# Side-chain swaps in a nanobody against a DUF4232 domain-containing protein

The target is a DUF4232 domain-containing protein from Micrococcaceae.

Target sequence: MQDQLGGGAAGSVYRTLRLTNTSEQTCTVEGYPGVSFVDAAGAQIGAPAAREDSAVVPLSVDPGSSVSAVLQQTNAQNYGEQCDLAPAAGLRVYPPGATDSIVLPQELPACSADSIVLMHVGPLQPAY

Starting nanobody, numbered sequentially along the chain: EVQLVESGGGLVQAGGSLRLSCVASGINVADSLMAWYRQPPGNERDWVATIGKGWGLEADSVKGRFTVSRDNAKNTLYLQMNSLEPEDTATYYCWDFRSRIWGQGTLVTVSS

The two are predicted to dock like this:
Amino acid sequence: MQDQLGGGAAGSVYRTLRLTNTSEQTCTVEGYPGVSFVDAAGAQIGAPAAREDSAVVPLSVDPGSSVSAVLQQTNAQNYGEQCDLAPAAGLRVYPPGATDSIVLPQELPACSADSIVLMHVGPLQPAY
Amino acid sequence: EVQLVESGGGLVQAGGSLRLSCVASGINVADSLMAWYRQPPGNERDWVATIGKGWGLEADSVKGRFTVSRDNAKNTLYLQMNSLEPEDTATYYCWDFRSRIWGQGTLVTVSS
């Protein structure tokens, strides 16, 4: 039996997105990072990550300090033809309140279909 | 004409620290999306960290131990590596997403 969410052997993987404040100013962040697949040109592929329903806290982040969020990713190939597979060059991550994004390189297929949500993201939490 | 030059690698005992530098020319580090990768002996290059304008991302395998930063005045990207482990042994490369240029790499060897 295939488990598509929450940790089945063939279903999904979990990773931690660790975001470090690389500016010279302390900032306050709250909420969820935006996460989407992008192609080699930087264009979004399909639906962005859905937000997990979890407690959100405001965090103060000094220069050089970090926060983290858990990202659950499912395998696009598990969704058949409705996925409309497309190659991704990586994940684009928008920290809350940011006007720019960062890319996490990842060469796995994504779904072009907006109806399929491959990823779920938790809220930012303190990191060490 | 983009050029990236890494330095700071060497031999270090497990538990030790190193700071790698990537000096850039032909691009402005302050406005660039750049990354560190590493290639362990006999393996493919693995992503280590990406730095954007105000935030950086680090890979799960190095989180809490490695920190990416930059010095815009020196046009230099840094990777601070703490609590080094033998599995961190690799040649470390910096990468510029826009120009798609690699540096020559700097070897880090962590002994147990």

All structures and outcomes here are computed predictions, and none has been tested by experiment.

Trial 1. The modeled complex suggests that Leu33Tyr loosens binding relative to the parent, the best design so far, which here is the starting nanobody. Leu33, in CDR1, rests against Ile102 and Val103 on a target strand. The tyrosine variant cannot be placed reliably, so its contacts are unknown, but a rigid ring may fit this aliphatic patch poorly.

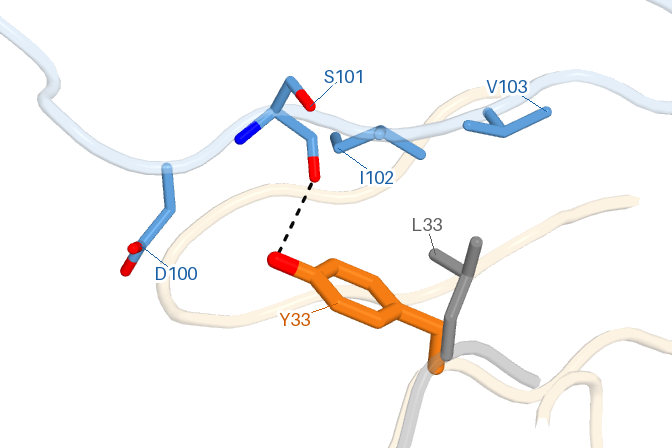
Leu33Tyr beside target Asp100 to Val103, with the old side chain gray, the new one orange and target residues blue. Dashes in these pictures mark polar contacts in a single prediction; the text follows the consensus of the predictions, so the two can differ.

Trial 2. With Gly56Ile, the complex is predicted to form less readily. In the parent, Gly56 of CDR2 makes a backbone-to-backbone hydrogen bond with target Thr20. No dependable structure emerges for the variant. A bulky, branched side chain plausibly hinders the close approach of the two chains.

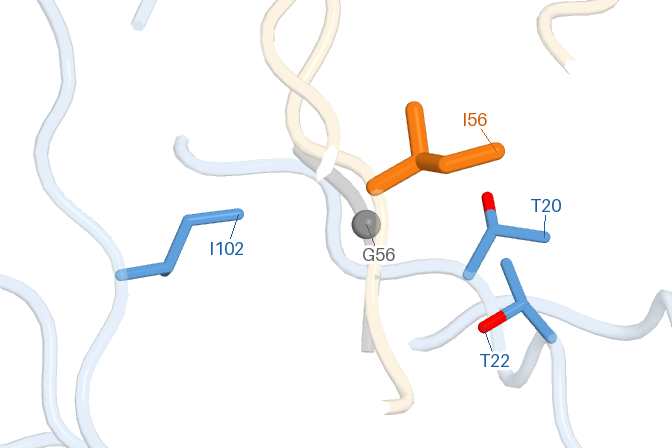
Gly56Ile with target Thr20, Thr22 and Ile102.

Trial 3. According to the prediction, the Trp55Gln variant binds far worse than the parent. Trp55, in CDR2, lies against target Leu19, Thr20, Asn21, Cys27, Val29 and Pro95, and its backbone hydrogen-bonds to Thr22. The variant's position is uncertain, but a smaller, polar glutamine probably cannot cover this largely nonpolar site as the indole ring does.

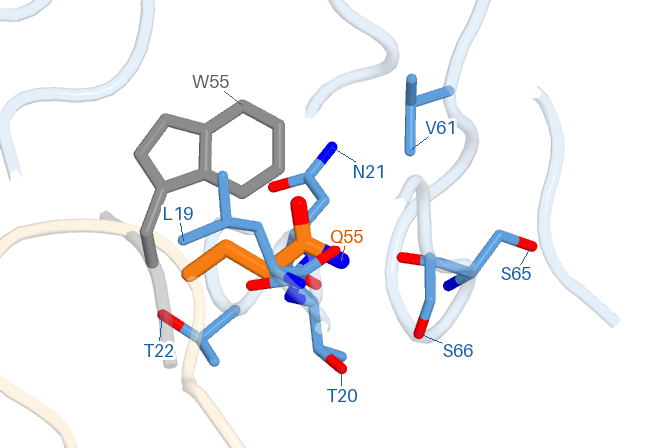
Trp55Gln laid onto the parent's pose, with target residues including Leu19 to Thr22 and Val61.

Trial 4. When Leu33Phe is introduced into the parent, predicted binding is weakened. It is unclear what replaces leucine's contacts with target Ile102 and Val103, since the modeled arrangement is unreliable. Phenylalanine lacks tyrosine's hydroxyl yet also loses ground, which points to the ring as the likely difficulty.

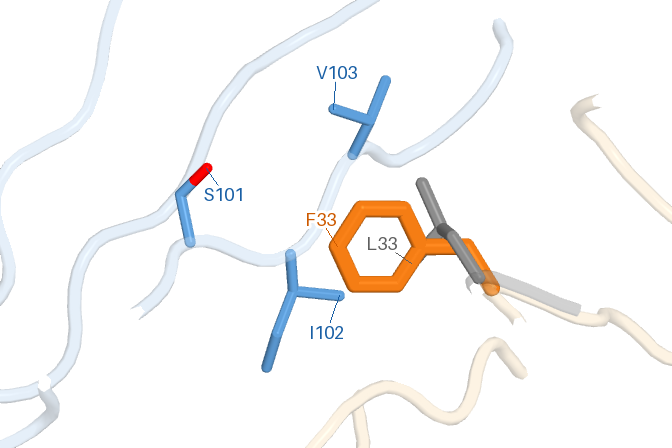
Leu33Phe beside target Ser101, Ile102 and Val103.

Trial 5. Modeling suggests that Glu58Trp loosens binding compared with the parent. Glu58, in CDR2, forms a salt bridge and a backbone hydrogen bond with target Arg18, and also hydrogen-bonds to Thr20. The variant has no well-defined placement, but tryptophan cannot supply a negative charge, and losing the ion pair is a reasonable explanation.

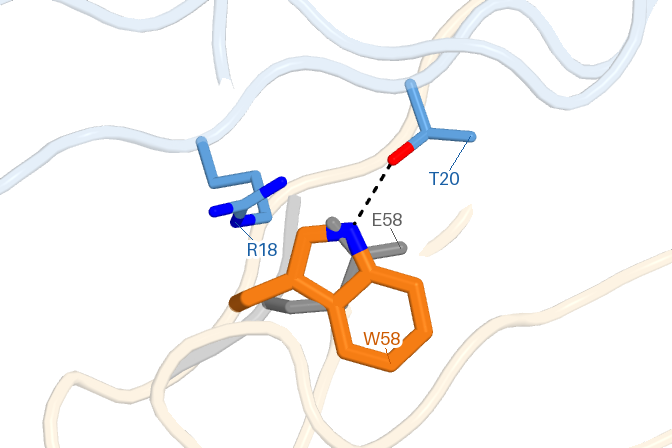
Glu58Trp with target Arg18 and Thr20.

Trial 6. Upon the Gly56Glu swap, the complex is expected to form less readily. The structure is too uncertain to show whether the backbone bond to target Thr20 survives. Glutamate and isoleucine differ sharply in polarity, so their shared result suggests limited room at this position.

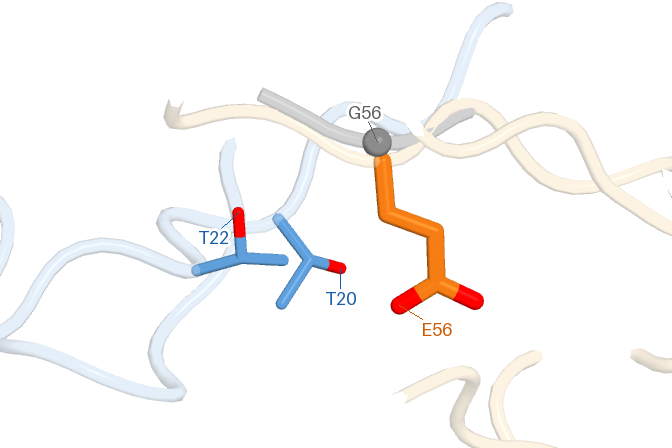
Gly56Glu with target Thr20 and Thr22.

Trial 7. The Leu33Gly variant is predicted to bind worse than the parent. Its contacts cannot be assigned with confidence, but glycine has no side chain to lay against target Ile102 and Val103. Taken with the aromatic swaps, this suggests that the position needs nonpolar bulk of a suitable shape.

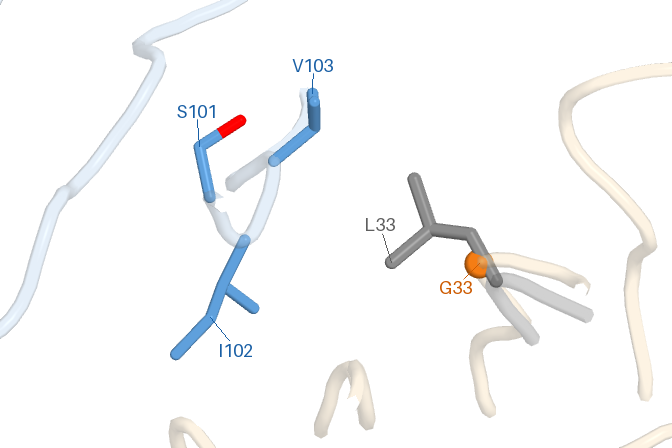
Leu33Gly beside target Ser101, Ile102 and Val103.

Trial 8. When Glu58Asp is introduced, predicted binding is greatly improved. Aspartate keeps the salt bridge and backbone bond with target Arg18 and now also packs against that residue. The hydrogen bond to target Thr20 goes, as does the contact between nanobody Lys63 and target Thr16. Holding the same charge on a side chain one carbon shorter may allow a snugger fit to the arginine. This variant becomes the parent.

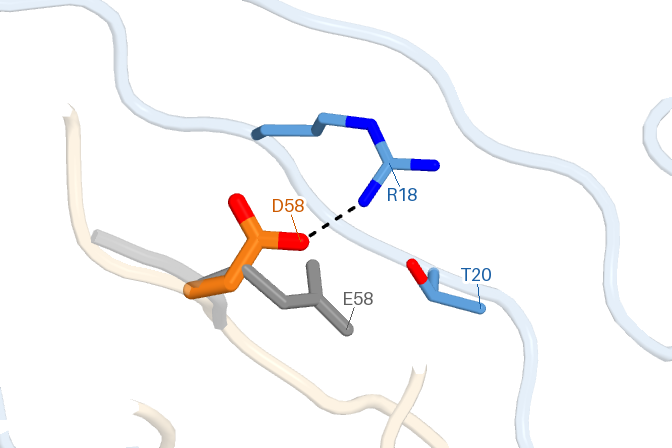
Glu58Asp with target Arg18 and Thr20.

Trial 9. The modeled complex suggests that Leu57Met loosens binding relative to the new parent. Leu57, in CDR2, sits among target Leu17, Leu19, Ile102 and Leu104, and methionine trades Leu104 for Val93. Nanobody Asp58 also loses its backbone bond to target Arg18, while nanobody Thr50 and Phe97 lose their packing against target Val103 and Pro105, respectively. Branched leucine may seat the surrounding interface better.

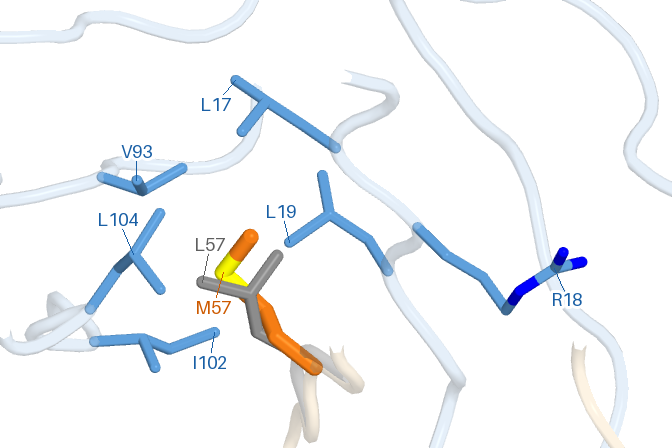
Leu57Met among target Leu17, Arg18, Leu19, Val93, Ile102 and Leu104.

Trial 10. With Trp55Met, the complex is predicted to form far less readily. In this parent, Trp55 reaches target Val61, Val67 and Ile102 as well as its earlier partners. Methionine loses those three, along with Cys27 and Val29, though it keeps the rest. Nanobody Thr50 and Phe97 lose the same packing as in trial 9. Nonpolar character alone seems insufficient without the breadth of the indole.

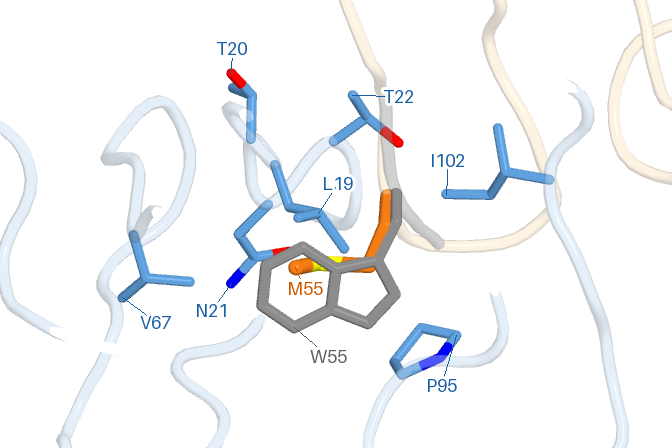
Trp55Met with target Leu19 to Thr22, Val67, Pro95 and Ile102.

Trial 11. According to the prediction, the Gly54Ala variant binds better than the parent. This CDR2 position keeps its backbone hydrogen bonds to Thr22 in a target loop, while nanobody Leu33, Lys53 and Phe97 lose packing against target Ile102, Asp100 and Pro105, respectively. The contacts do not explain the gain, although alanine may help by restricting the loop's flexibility. The swap is carried forward.

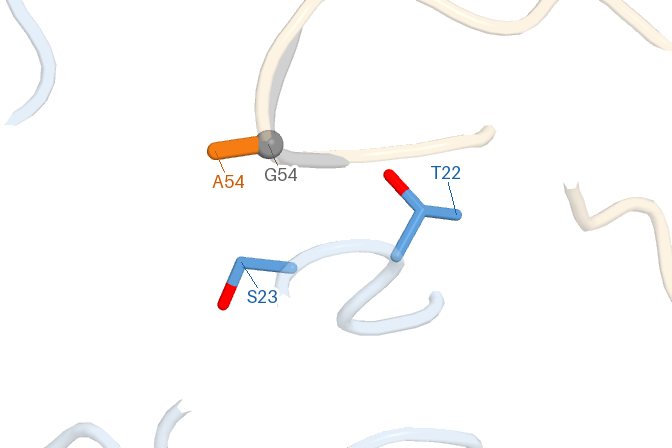
Gly54Ala beside target Thr22 and Ser23.

Trial 12. When Leu33Met is introduced into the Gly54Ala/Glu58Asp parent, computed binding is improved. Leucine in this background packs only against target Val103, whereas methionine reaches both Ile102 and Val103. A long, flexible side chain may follow the strand's surface as rings and glycine cannot, though those were tried in an earlier parent. Met33 is kept.

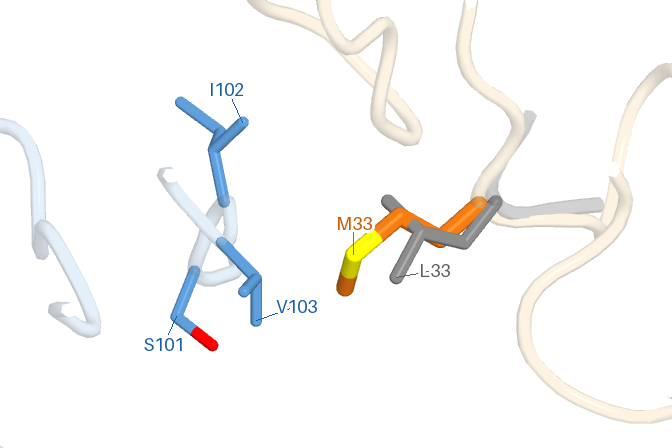
Leu33Met beside target Ser101, Ile102 and Val103.

Trial 13. The modeled complex suggests that Thr50Ala greatly loosens binding. Thr50, in CDR2, leans on target Ile102 and hydrogen-bonds to the backbone of Val103. Alanine only grazes these residues, and nanobody Met33 loses its contact with Ile102. The cost probably reflects the loss of both the hydroxyl and the packing around it.

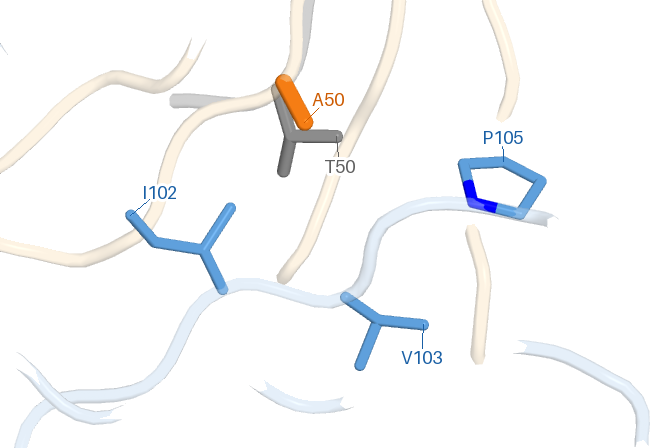
Thr50Ala with target Ile102, Val103 and Pro105.

Trial 14. Upon the Thr50Tyr swap, the complex is expected to form far less readily. Tyrosine lies against target Ile102, Leu104 and Pro105 but makes no hydrogen bond to Val103. Nanobody Met33 and Phe97 also lose contact with target Val103, and nanobody Trp55 with target Ile102. Extra bulk apparently cannot replace a compact, well-placed hydrogen-bonding group.

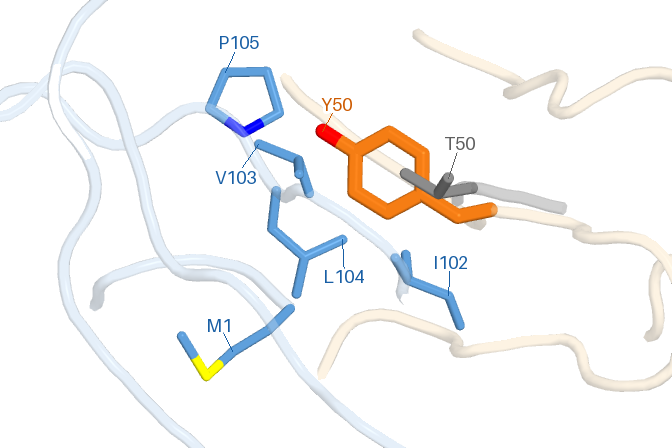
Thr50Tyr with target Met1 and Ile102 to Pro105.

Trial 15. The Ile51Ser variant is predicted to bind about as well as the parent. Ile51, in CDR2, rests on target Thr22, which serine scarcely reaches. Elsewhere, nanobody Ala54 and Phe66 gain backbone hydrogen bonds to target Ser23 and Arg18, respectively, and nanobody Thr67 meets target Thr20. These gains may offset the loss, or the isoleucine contact may matter little. The parent is retained.

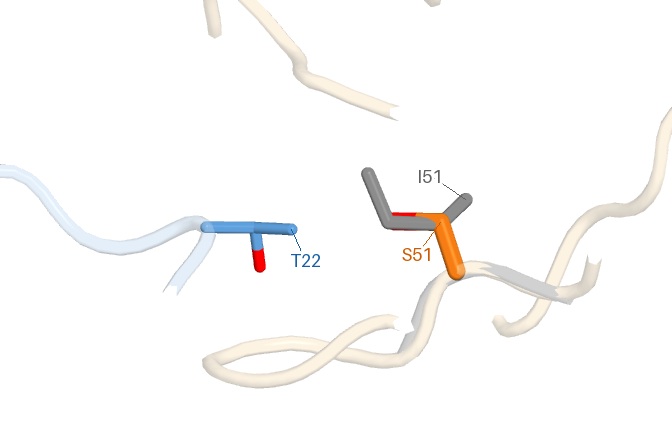
Ile51Ser beside target Thr22.

Trial 16. When Gly56Ser is introduced, predicted binding is left essentially unchanged. Serine preserves the backbone bond to target Thr20, and nanobody Phe97 regains contact with target Pro105. The position appears to accept a small side chain, in contrast to the larger ones tried earlier. The swap is not carried forward.

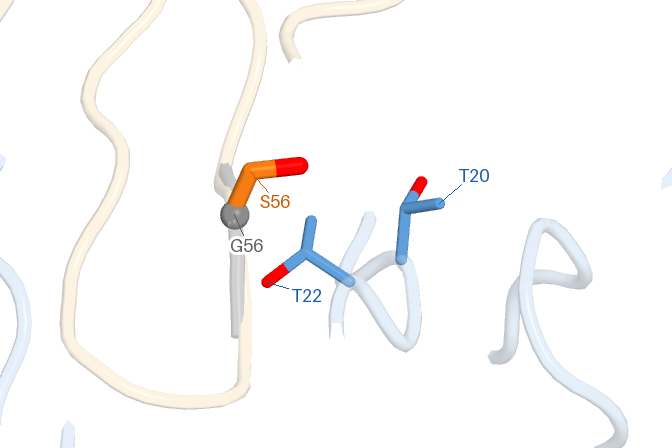
Gly56Ser with target Thr20 and Thr22.

The best design is Leu33Met/Gly54Ala/Glu58Asp. It is predicted to bind far better than the starting nanobody, and its interface is modeled with confidence.

Final sequence: EVQLVESGGGLVQAGGSLRLSCVASGINVADSMMAWYRQPPGNERDWVATIGKAWGLDADSVKGRFTVSRDNAKNTLYLQMNSLEPEDTATYYCWDFRSRIWGQGTLVTVSS

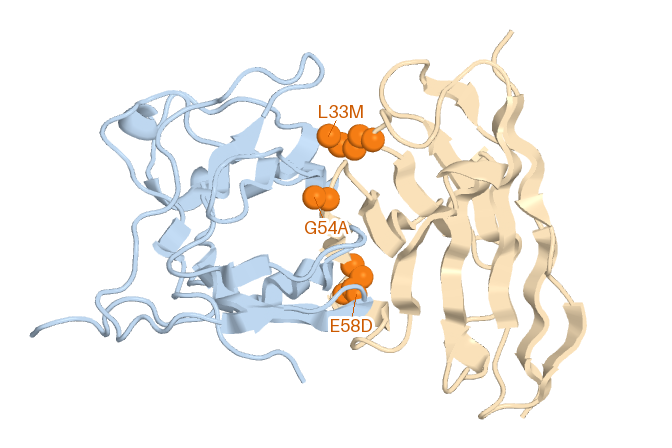
The whole final complex, with the target pale blue, the nanobody pale orange and the Leu33Met/Gly54Ala/Glu58Asp side chains as orange spheres.

Against this target, the predictions favor a binder whose CDR2 runs closely along target Arg18 to Thr22, making backbone hydrogen bonds while covering the neighboring nonpolar surface. On the nanobody, they prefer a broad tryptophan at 55, a branched leucine at 57 and a short, acidic aspartate at 58 facing the target's arginine. Alanine is preferred to glycine at 54, position 56 does best with a small residue, and position 51 tolerates serine.

Along target Ile102 to Pro105, the predictions favor a hydrogen-bonding threonine at nanobody position 50 and a flexible, nonpolar methionine at 33. Framework Tyr37 and Trp47 also touch this strand, but their importance is untested. The swaps to avoid, on this computed evidence, are aromatic rings or glycine at 33, alanine or tyrosine at 50, smaller residues at 55, large ones at 56, methionine at 57 and a bulky, uncharged residue at 58.